# Reading a nanobody's interface with a MarR family regulator

The surface this nanobody covers spans several helices and the neighboring strands and loops, mixing hydrophobic side chains with charged ones. It belongs to a MarR family winged helix-turn-helix transcriptional regulator from an unclassified Phenylobacterium, and the sequence may represent just one domain.

Target: MSKPQHRIVMSSESLSKLIAATHRAHDALVSADDKLLSDIGLSHARARLLATLANEGVPRTVSQLARVLGVARQGVQRLADDLAAAGFIVFEENPGHARARLASLTEVGKRAHAEAEKRHHAWAERLSAGLSSTMLEIGDGLMTLLHRRAHSEDKS

Starting nanobody: QVQLQESGGGLVQAGGSLRLSCAASGSIDSIGAMGWYRQAPGKLRELVAAILRSGYTMYADSVKGRFTISRDNAKNTVYLQMNSLKAEDTAVYYCNAIIKPRKDYRDYWGQGTQVTVSS

Predicted starting complex, target first:
Amino acid sequence: MSKPQHRIVMSSESLSKLIAATHRAHDALVSADDKLLSDIGLSHARARLLATLANEGVPRTVSQLARVLGVARQGVQRLADDLAAAGFIVFEENPGHARARLASLTEVGKRAHAEAEKRHHAWAERLSAGLSSTMLEIGDGLMTLLHRRAHSEDKS
Amino acid sequence: QVQLQESGGGLVQAGGSLRLSCAASGSIDSIGAMGWYRQAPGKLRELVAAILRSGYTMYADSVKGRFTISRDNAKNTVYLQMNSLKAEDTAVYYCNAIIKPRKDYRDYWGQGTQVTVSS
Repeated sequence: MSKPQHRIVMSSESLSKLIAATHRAHDALVSADDKLLSDIGLSHARARLLATLANEGVPRTVSQLARVLGVARQGVQRLADDLAAAGFIVFEENPGHARARLASLTEVGKRAHAEAEKRHHAWAERLSAGLSSTMLEIGDGLMTLLHRRAHSEDKS
Repeated sequence: QVQLQESGGGLVQAGGSLRLSCAASGSIDSIGAMGWYRQAPGKLRELVAAILRSGYTMYADSVKGRFTISRDNAKNTVYLQMNSLKAEDTAVYYCNAIIKPRKDYRDYWGQGTQVTVSS
């Protein structure tokens, strides 16, 4: 009868530890990414927006980009202004929509995105030391499952 | 209202040097990246060099080690020092700047300056 307290760790307790570790890992990864990219006028958040616009392949409004990123429009507007100040995007007229300007990627912005991708690849190589494909596949599976379950809770 | 004025192009012998300048004027709230593009006859315009407000520089592979970009933020001016010039550097060079005149950053371009490298 004393076994549950001594040797058995409840699945919910293990999940709680995993969730806490996930938050710590995210914070550390964001901080490291900010340092990695700072000299080219990027941060983790700015690089995400730049990459999102690059993947869209066409000009987009701030509202459209906010929808893709799942964040508030005002925050995306601030990031877009920062990218524009760096010279990575410009705003174009949106025919018939005076308030909804289109953000488009400049050639300098394309090169900044490519440089960030290059640095991210090198960074992943460094971080992967001592990690097996099996460990990474299990980790990926667990994060995917957690993401799905968290979304189910949000929808209820 | 915003104008980019290039200067410093011309004819030079291979192995020679030129320094291009480009000053931005007019109603300017702020300037982001500044840079140089070039276009040879029958070719697409290509990025030669760019410099961010932070001082970070980018160069085309074909000019690395020979060209140096710099900027003077107080004068809203960008410079391109071109050394060890080659015949393939012959092109019209265009100044580019990302400028916010009153709102929204936009591309601005100079009229172009000819650089001709004789062999």

Every structure and outcome here is computed rather than measured. Numbering runs sequentially along each chain, without an antibody numbering scheme. All substitutions are in the nanobody, and each variant is made from and compared with the current lead, initially the starting sequence.

## 1. What does isoleucine 98 to leucine do?

In CDR3, Ile98 rests against the target's Gly87 and Val90. The calculation strongly disfavors the substitution and finds no reliable binding pose. Since the two side chains are equal in size, isoleucine's branching near the backbone may matter here.

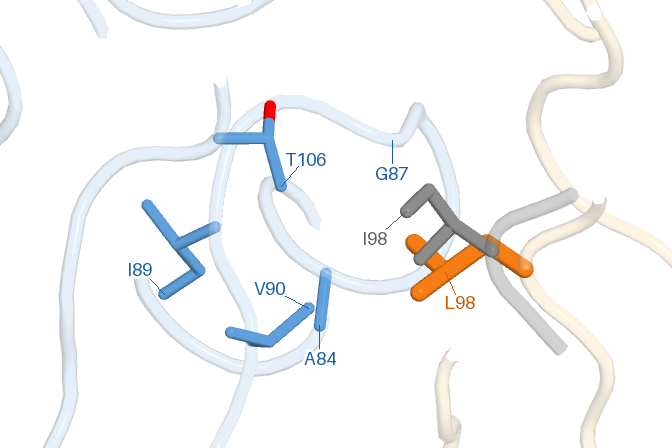
Isoleucine 98 to leucine near target Gly87 and Val90, with the old side chain gray, the new one orange and target residues blue. Dashes in these pictures mark polar contacts in a single prediction; only those that persist from model to model count as bonds in the text.

## 2. What follows from aspartate 104 to arginine with arginine 106 to aspartate?

These CDR3 residues form salt bridges, Asp104 with target Arg101 and Arg106 with target Glu93. Asp104 also touches target Phe91, while Arg106 lies near the like-charged Arg101. The modelled interface deteriorates. Both bridges vanish, Arg104 now sits near Arg101, and Asp106 only grazes it. The nanobody's Tyr105 also loses its backbone hydrogen bond to Phe91. Mismatched charges are a plausible cause, though the two substitutions cannot be separated.

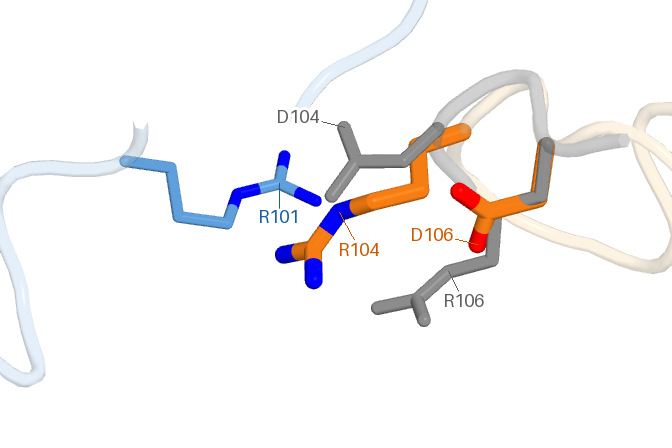
Aspartate 104 to arginine and arginine 106 to aspartate near target Arg101, with the old binder laid onto the new pose.

## 3. How does alanine 33 to tyrosine fare with isoleucine 98 to tyrosine?

Ala33 in CDR1 brushes target Ala85, Ala86 and Gly87, while Ile98 meets Gly87 and Val90. This variant is heavily disfavored, with no dependable pose. Two large rings may crowd a closely fitting patch, but either could be responsible.

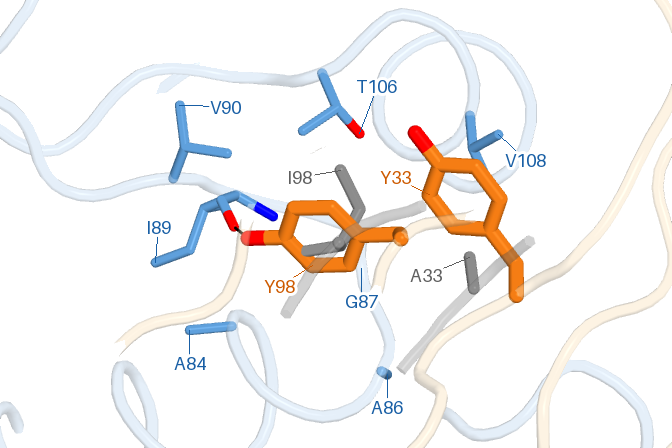
Alanine 33 to tyrosine and isoleucine 98 to tyrosine near target Ala86, Gly87 and Val90.

## 4. What about aspartate 104 to leucine?

Asp104 lies against target Phe91 and pairs with the charge of Arg101. The calculation shows no real preference, so the current lead stays. Leucine touches both residues without a salt bridge, suggesting that nonpolar contact can stand in for it.

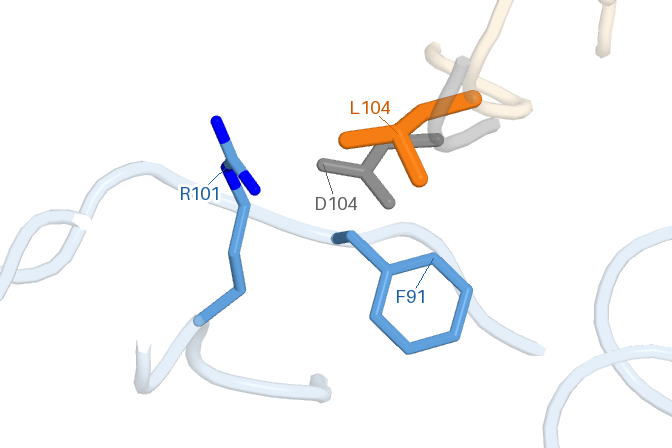
Aspartate 104 to leucine beside target Phe91 and Arg101.

## 5. What comes of leucine 52 to valine with serine 54 to asparagine?

In CDR2, Leu52 contacts target Ile40 and Phe88, and Ser54 just reaches Asp39. The modelled interface improves, and this variant becomes the current lead. Val52 keeps Phe88, Asn54 hydrogen-bonds to the Asp39 backbone, and the nanobody's Tyr59 gains a backbone hydrogen bond to target Arg111. The added bonds may explain the gain, though neither substitution is isolated here.

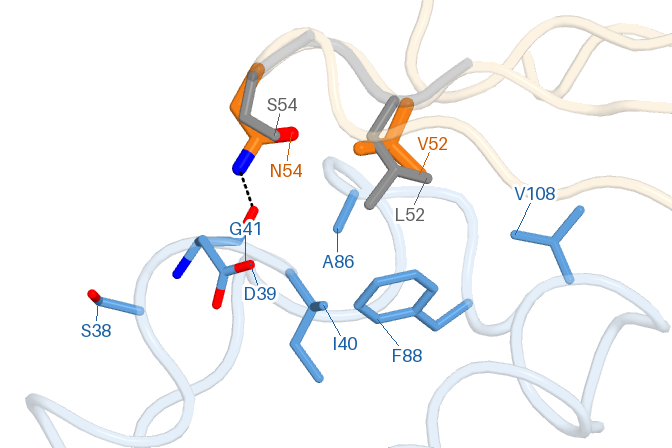
Leucine 52 to valine and serine 54 to asparagine near target Asp39, Ile40 and Phe88.

## 6. How does tyrosine 56 to threonine fare?

The ring of Tyr56 in CDR2 leans on target Ile40. The calculation strongly disfavors threonine and cannot place the nanobody with confidence. The short side chain probably cannot replace the ring's broad contact surface.

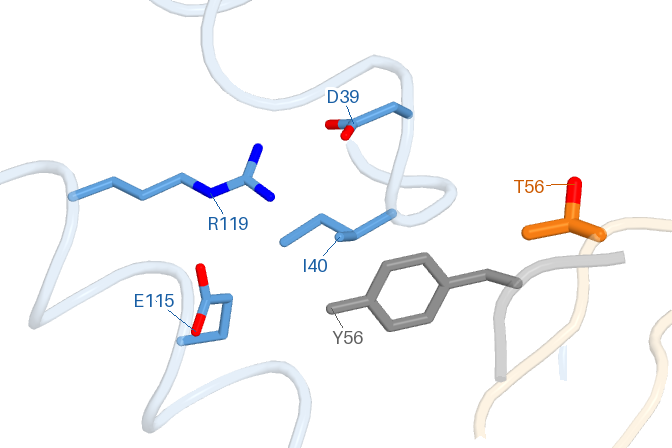
Tyrosine 56 to threonine near target Asp39 and Ile40.

## 7. What does arginine 53 to asparagine do?

Arg53 in CDR2 hydrogen-bonds to the backbone of target Ala85. The modelled interface holds steady, and the substitution is not kept. Asparagine makes a bond to the same backbone, so arginine's length and charge seem dispensable.

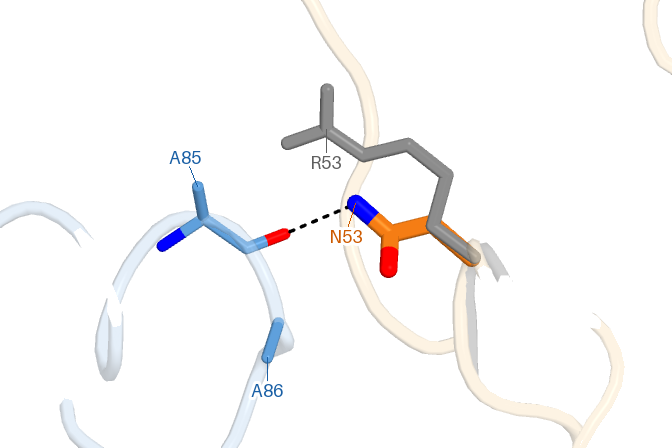
Arginine 53 to asparagine beside target Ala85 and Ala86.

## 8. What about valine 52 to leucine?

Val52 sits against target Phe88. Restoring the original residue makes little difference to the calculation, and valine stays. Leucine reaches Phe88 too, so either hydrophobic side chain appears to serve. This points to Asn54 as the likelier source of the gain in variant 5.

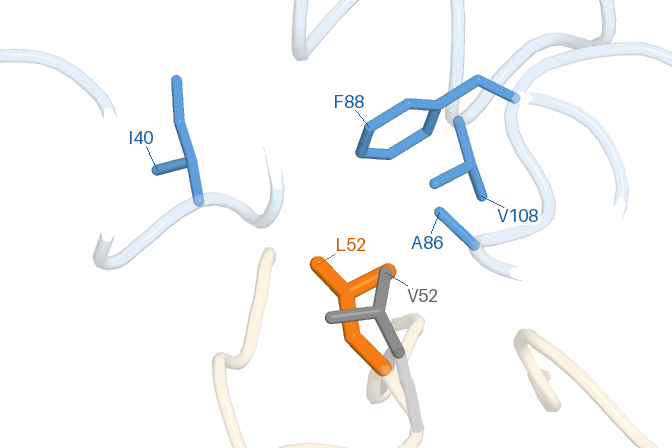
Valine 52 to leucine near target Ile40 and Phe88.

## 9. What follows from tyrosine 56 to aspartate?

Tyr56 covers target Ile40, next to the acidic Asp39. The modelled interface deteriorates sharply, leaving no trustworthy pose. As with threonine, the ring is gone, and a negative charge near Asp39 may add to the cost.

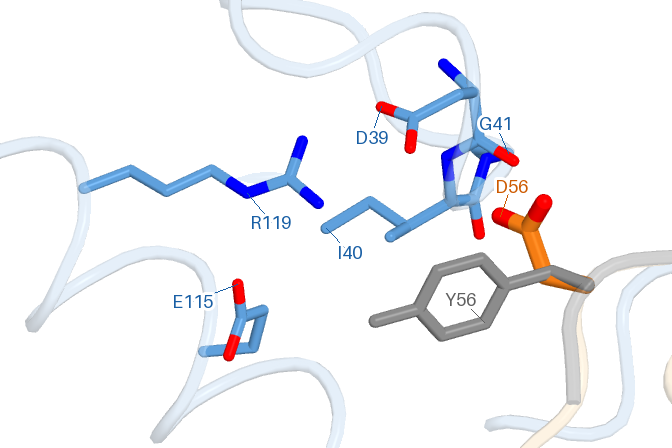
Tyrosine 56 to aspartate near target Asp39 and Ile40, with the variant laid onto the earlier design's pose.

## 10. How does asparagine 54 to phenylalanine fare?

Asn54 hydrogen-bonds to the backbone of target Asp39. This variant is disfavored by the calculation. Phenylalanine settles against target Gly41 and Ala86, but the bond disappears and the nanobody's Val52 loses Phe88. The new packing apparently fails to repay those losses.

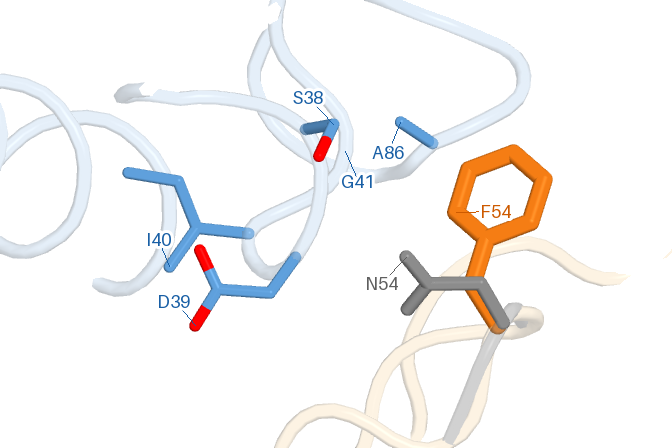
Asparagine 54 to phenylalanine near target Asp39, Gly41 and Ala86.

## 11. What comes of tyrosine 56 to arginine with arginine 106 to tryptophan?

Tyr56 contacts target Ile40, and Arg106 forms a salt bridge with Glu93 while lying near Arg101. The pair is strongly disfavored, and no convincing pose emerges. Losing the ring at 56 would fit earlier results, but losing the salt bridge could also contribute.

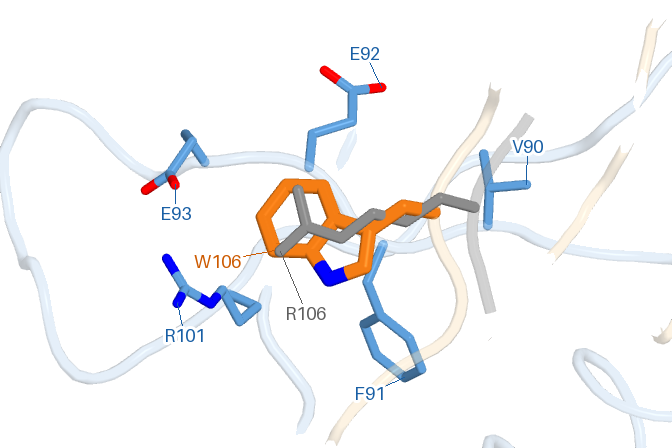
Arginine 106 to tryptophan near target Glu93 and Arg101.

## 12. What about valine 52 to aspartate with tyrosine 56 to histidine?

Val52 and Tyr56 meet the target's hydrophobic Phe88 and Ile40, respectively. The modelled interface deteriorates. Asp52 only skims target Ala86, while His56 contacts Asp39 and Gly41 and hydrogen-bonds to the Ser38 backbone. The nanobody's Asn54 and Tyr59 lose their hydrogen bonds. Giving up both hydrophobic contacts probably hurts, though the blame cannot be divided.

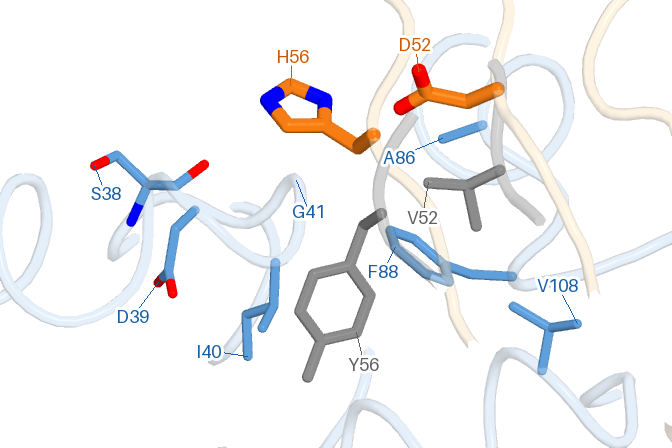
Valine 52 to aspartate and tyrosine 56 to histidine near target Ser38, Asp39, Ile40 and Phe88.

## 13. What does isoleucine 98 to tyrosine do alone?

In the current lead, Ile98 touches target Gly87, Val90 and Thr106. The calculation disfavors tyrosine by a wide margin. It loses Val90, and the nanobody's Tyr37, Met58 and Asp104 each lose a contact. The ring seems to disturb the wider fit, which could by itself account for variant 3.

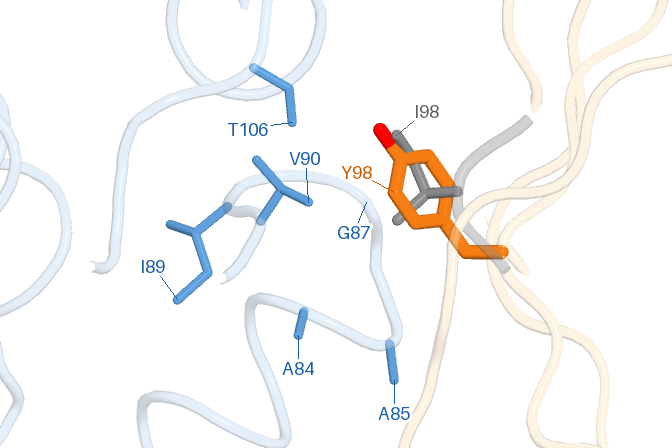
Isoleucine 98 to tyrosine near target Gly87, Val90 and Thr106.

## 14. How does asparagine 54 to serine fare with tyrosine 59 to isoleucine?

In CDR2, Asn54 bonds to the target's Asp39 backbone, and the backbone of Tyr59 bonds to target Arg111. The calculation disfavors the combination. Ser54 keeps the Asp39 bond, whereas Ile59 has no lasting target contact. That casts suspicion on position 59, although serine may contribute too.

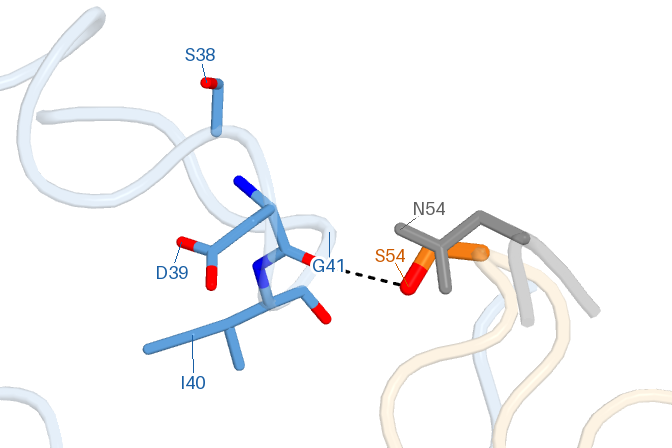
Asparagine 54 to serine beside target Asp39 and Ile40.

## 15. What follows from aspartate 107 to glutamate?

The nanobody's Asp107, in CDR3, makes only glancing contact with target Val90. Glutamate is favored by the calculation, giving a new current lead. It still only grazes Val90, while framework Leu47 gains contact with the target's own Glu107. The local contacts do not explain the improvement, which may be indirect.

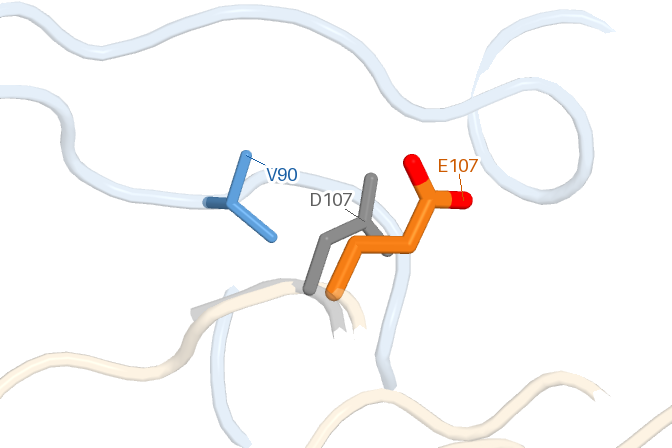
Aspartate 107 to glutamate beside target Val90.

## 16. What about alanine 50 to serine?

Ala50 in CDR2 lightly touches target Val108. The modelled interface deteriorates greatly. Serine makes the same faint contact, but the nanobody's Val52 loses Phe88. A hydroxyl may be unwelcome in these hydrophobic surroundings, though the contacts hardly explain so large an effect.

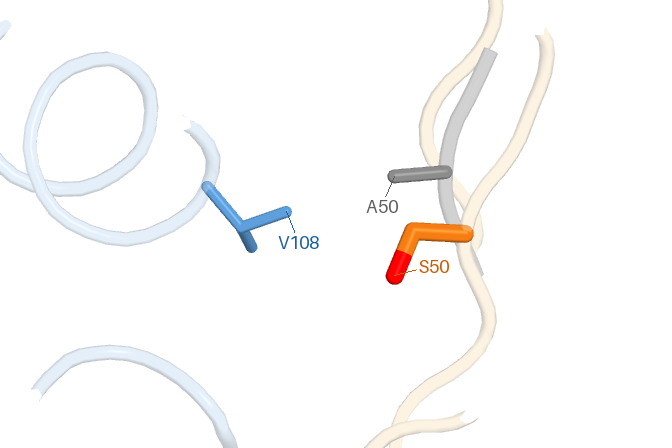
Alanine 50 to serine beside target Val108.

## 17. What does tyrosine 56 to tryptophan do?

Tyr56 now lies against target Asp39 and Ile40. The calculation rates the variant about level, so tyrosine stays. Tryptophan keeps Ile40 and reaches target Ala112 and Glu115, while the nanobody's Val52 loses Ala86 and its Met58 loses Ala112. The larger ring seems to trade contacts evenly.

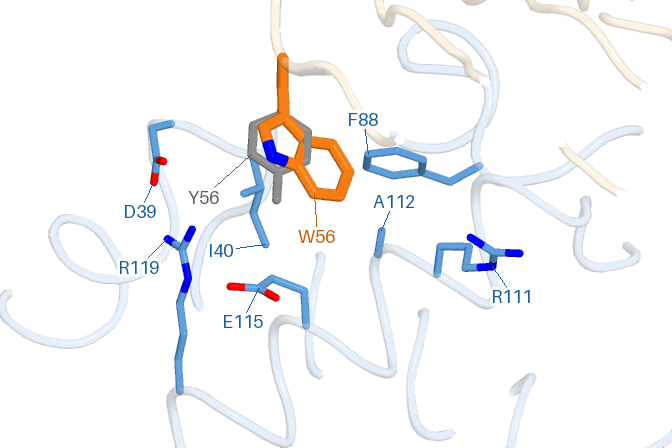
Tyrosine 56 to tryptophan near target Ile40, Ala112 and Glu115.

## What this target wants from a binder

The best design is variant 15, carrying leucine 52 to valine, serine 54 to asparagine and aspartate 107 to glutamate. The calculation strongly favors it over the start, with moderate confidence in its predicted interface.

Final nanobody: QVQLQESGGGLVQAGGSLRLSCAASGSIDSIGAMGWYRQAPGKLRELVAAIVRNGYTMYADSVKGRFTISRDNAKNTVYLQMNSLKAEDTAVYYCNAIIKPRKDYREYWGQGTQVTVSS

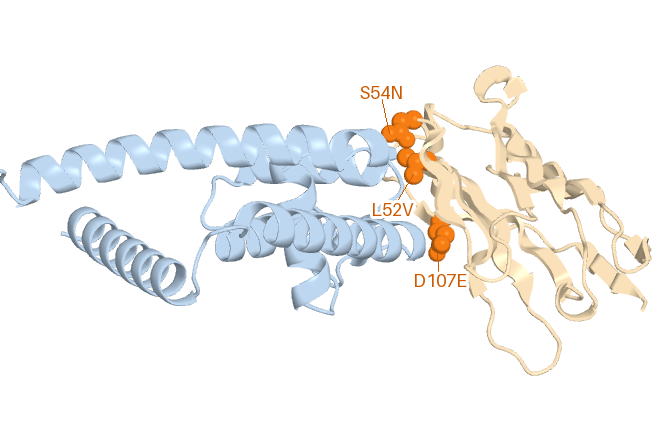
The whole final complex, with the target pale blue, the binder pale orange and side chains that differ from the start as orange spheres.

The predictions favor isoleucine at nanobody position 98 against target Gly87, Val90 and Thr106, and tyrosine or tryptophan at 56 over target Ile40. They favor valine or leucine at 52 against target Phe88, asparagine at 54 by the target's Asp39 backbone, alanine at 50 and glutamate at 107. Position 53 accepts arginine or asparagine, and 104 aspartate or leucine.

The nanobody's Tyr37, Leu47 and Met58 contact the target helix bearing Glu107 and Arg111, and its Tyr105 bonds to the backbone of target Phe91, but none of these is varied. Nanobody Tyr59 and Arg106 look worth keeping, though they change only in pairs.

The predictions argue against leucine or tyrosine at 98, non-aromatic residues at 56, phenylalanine at 54, serine at 50, and swapping the charges at 104 and 106.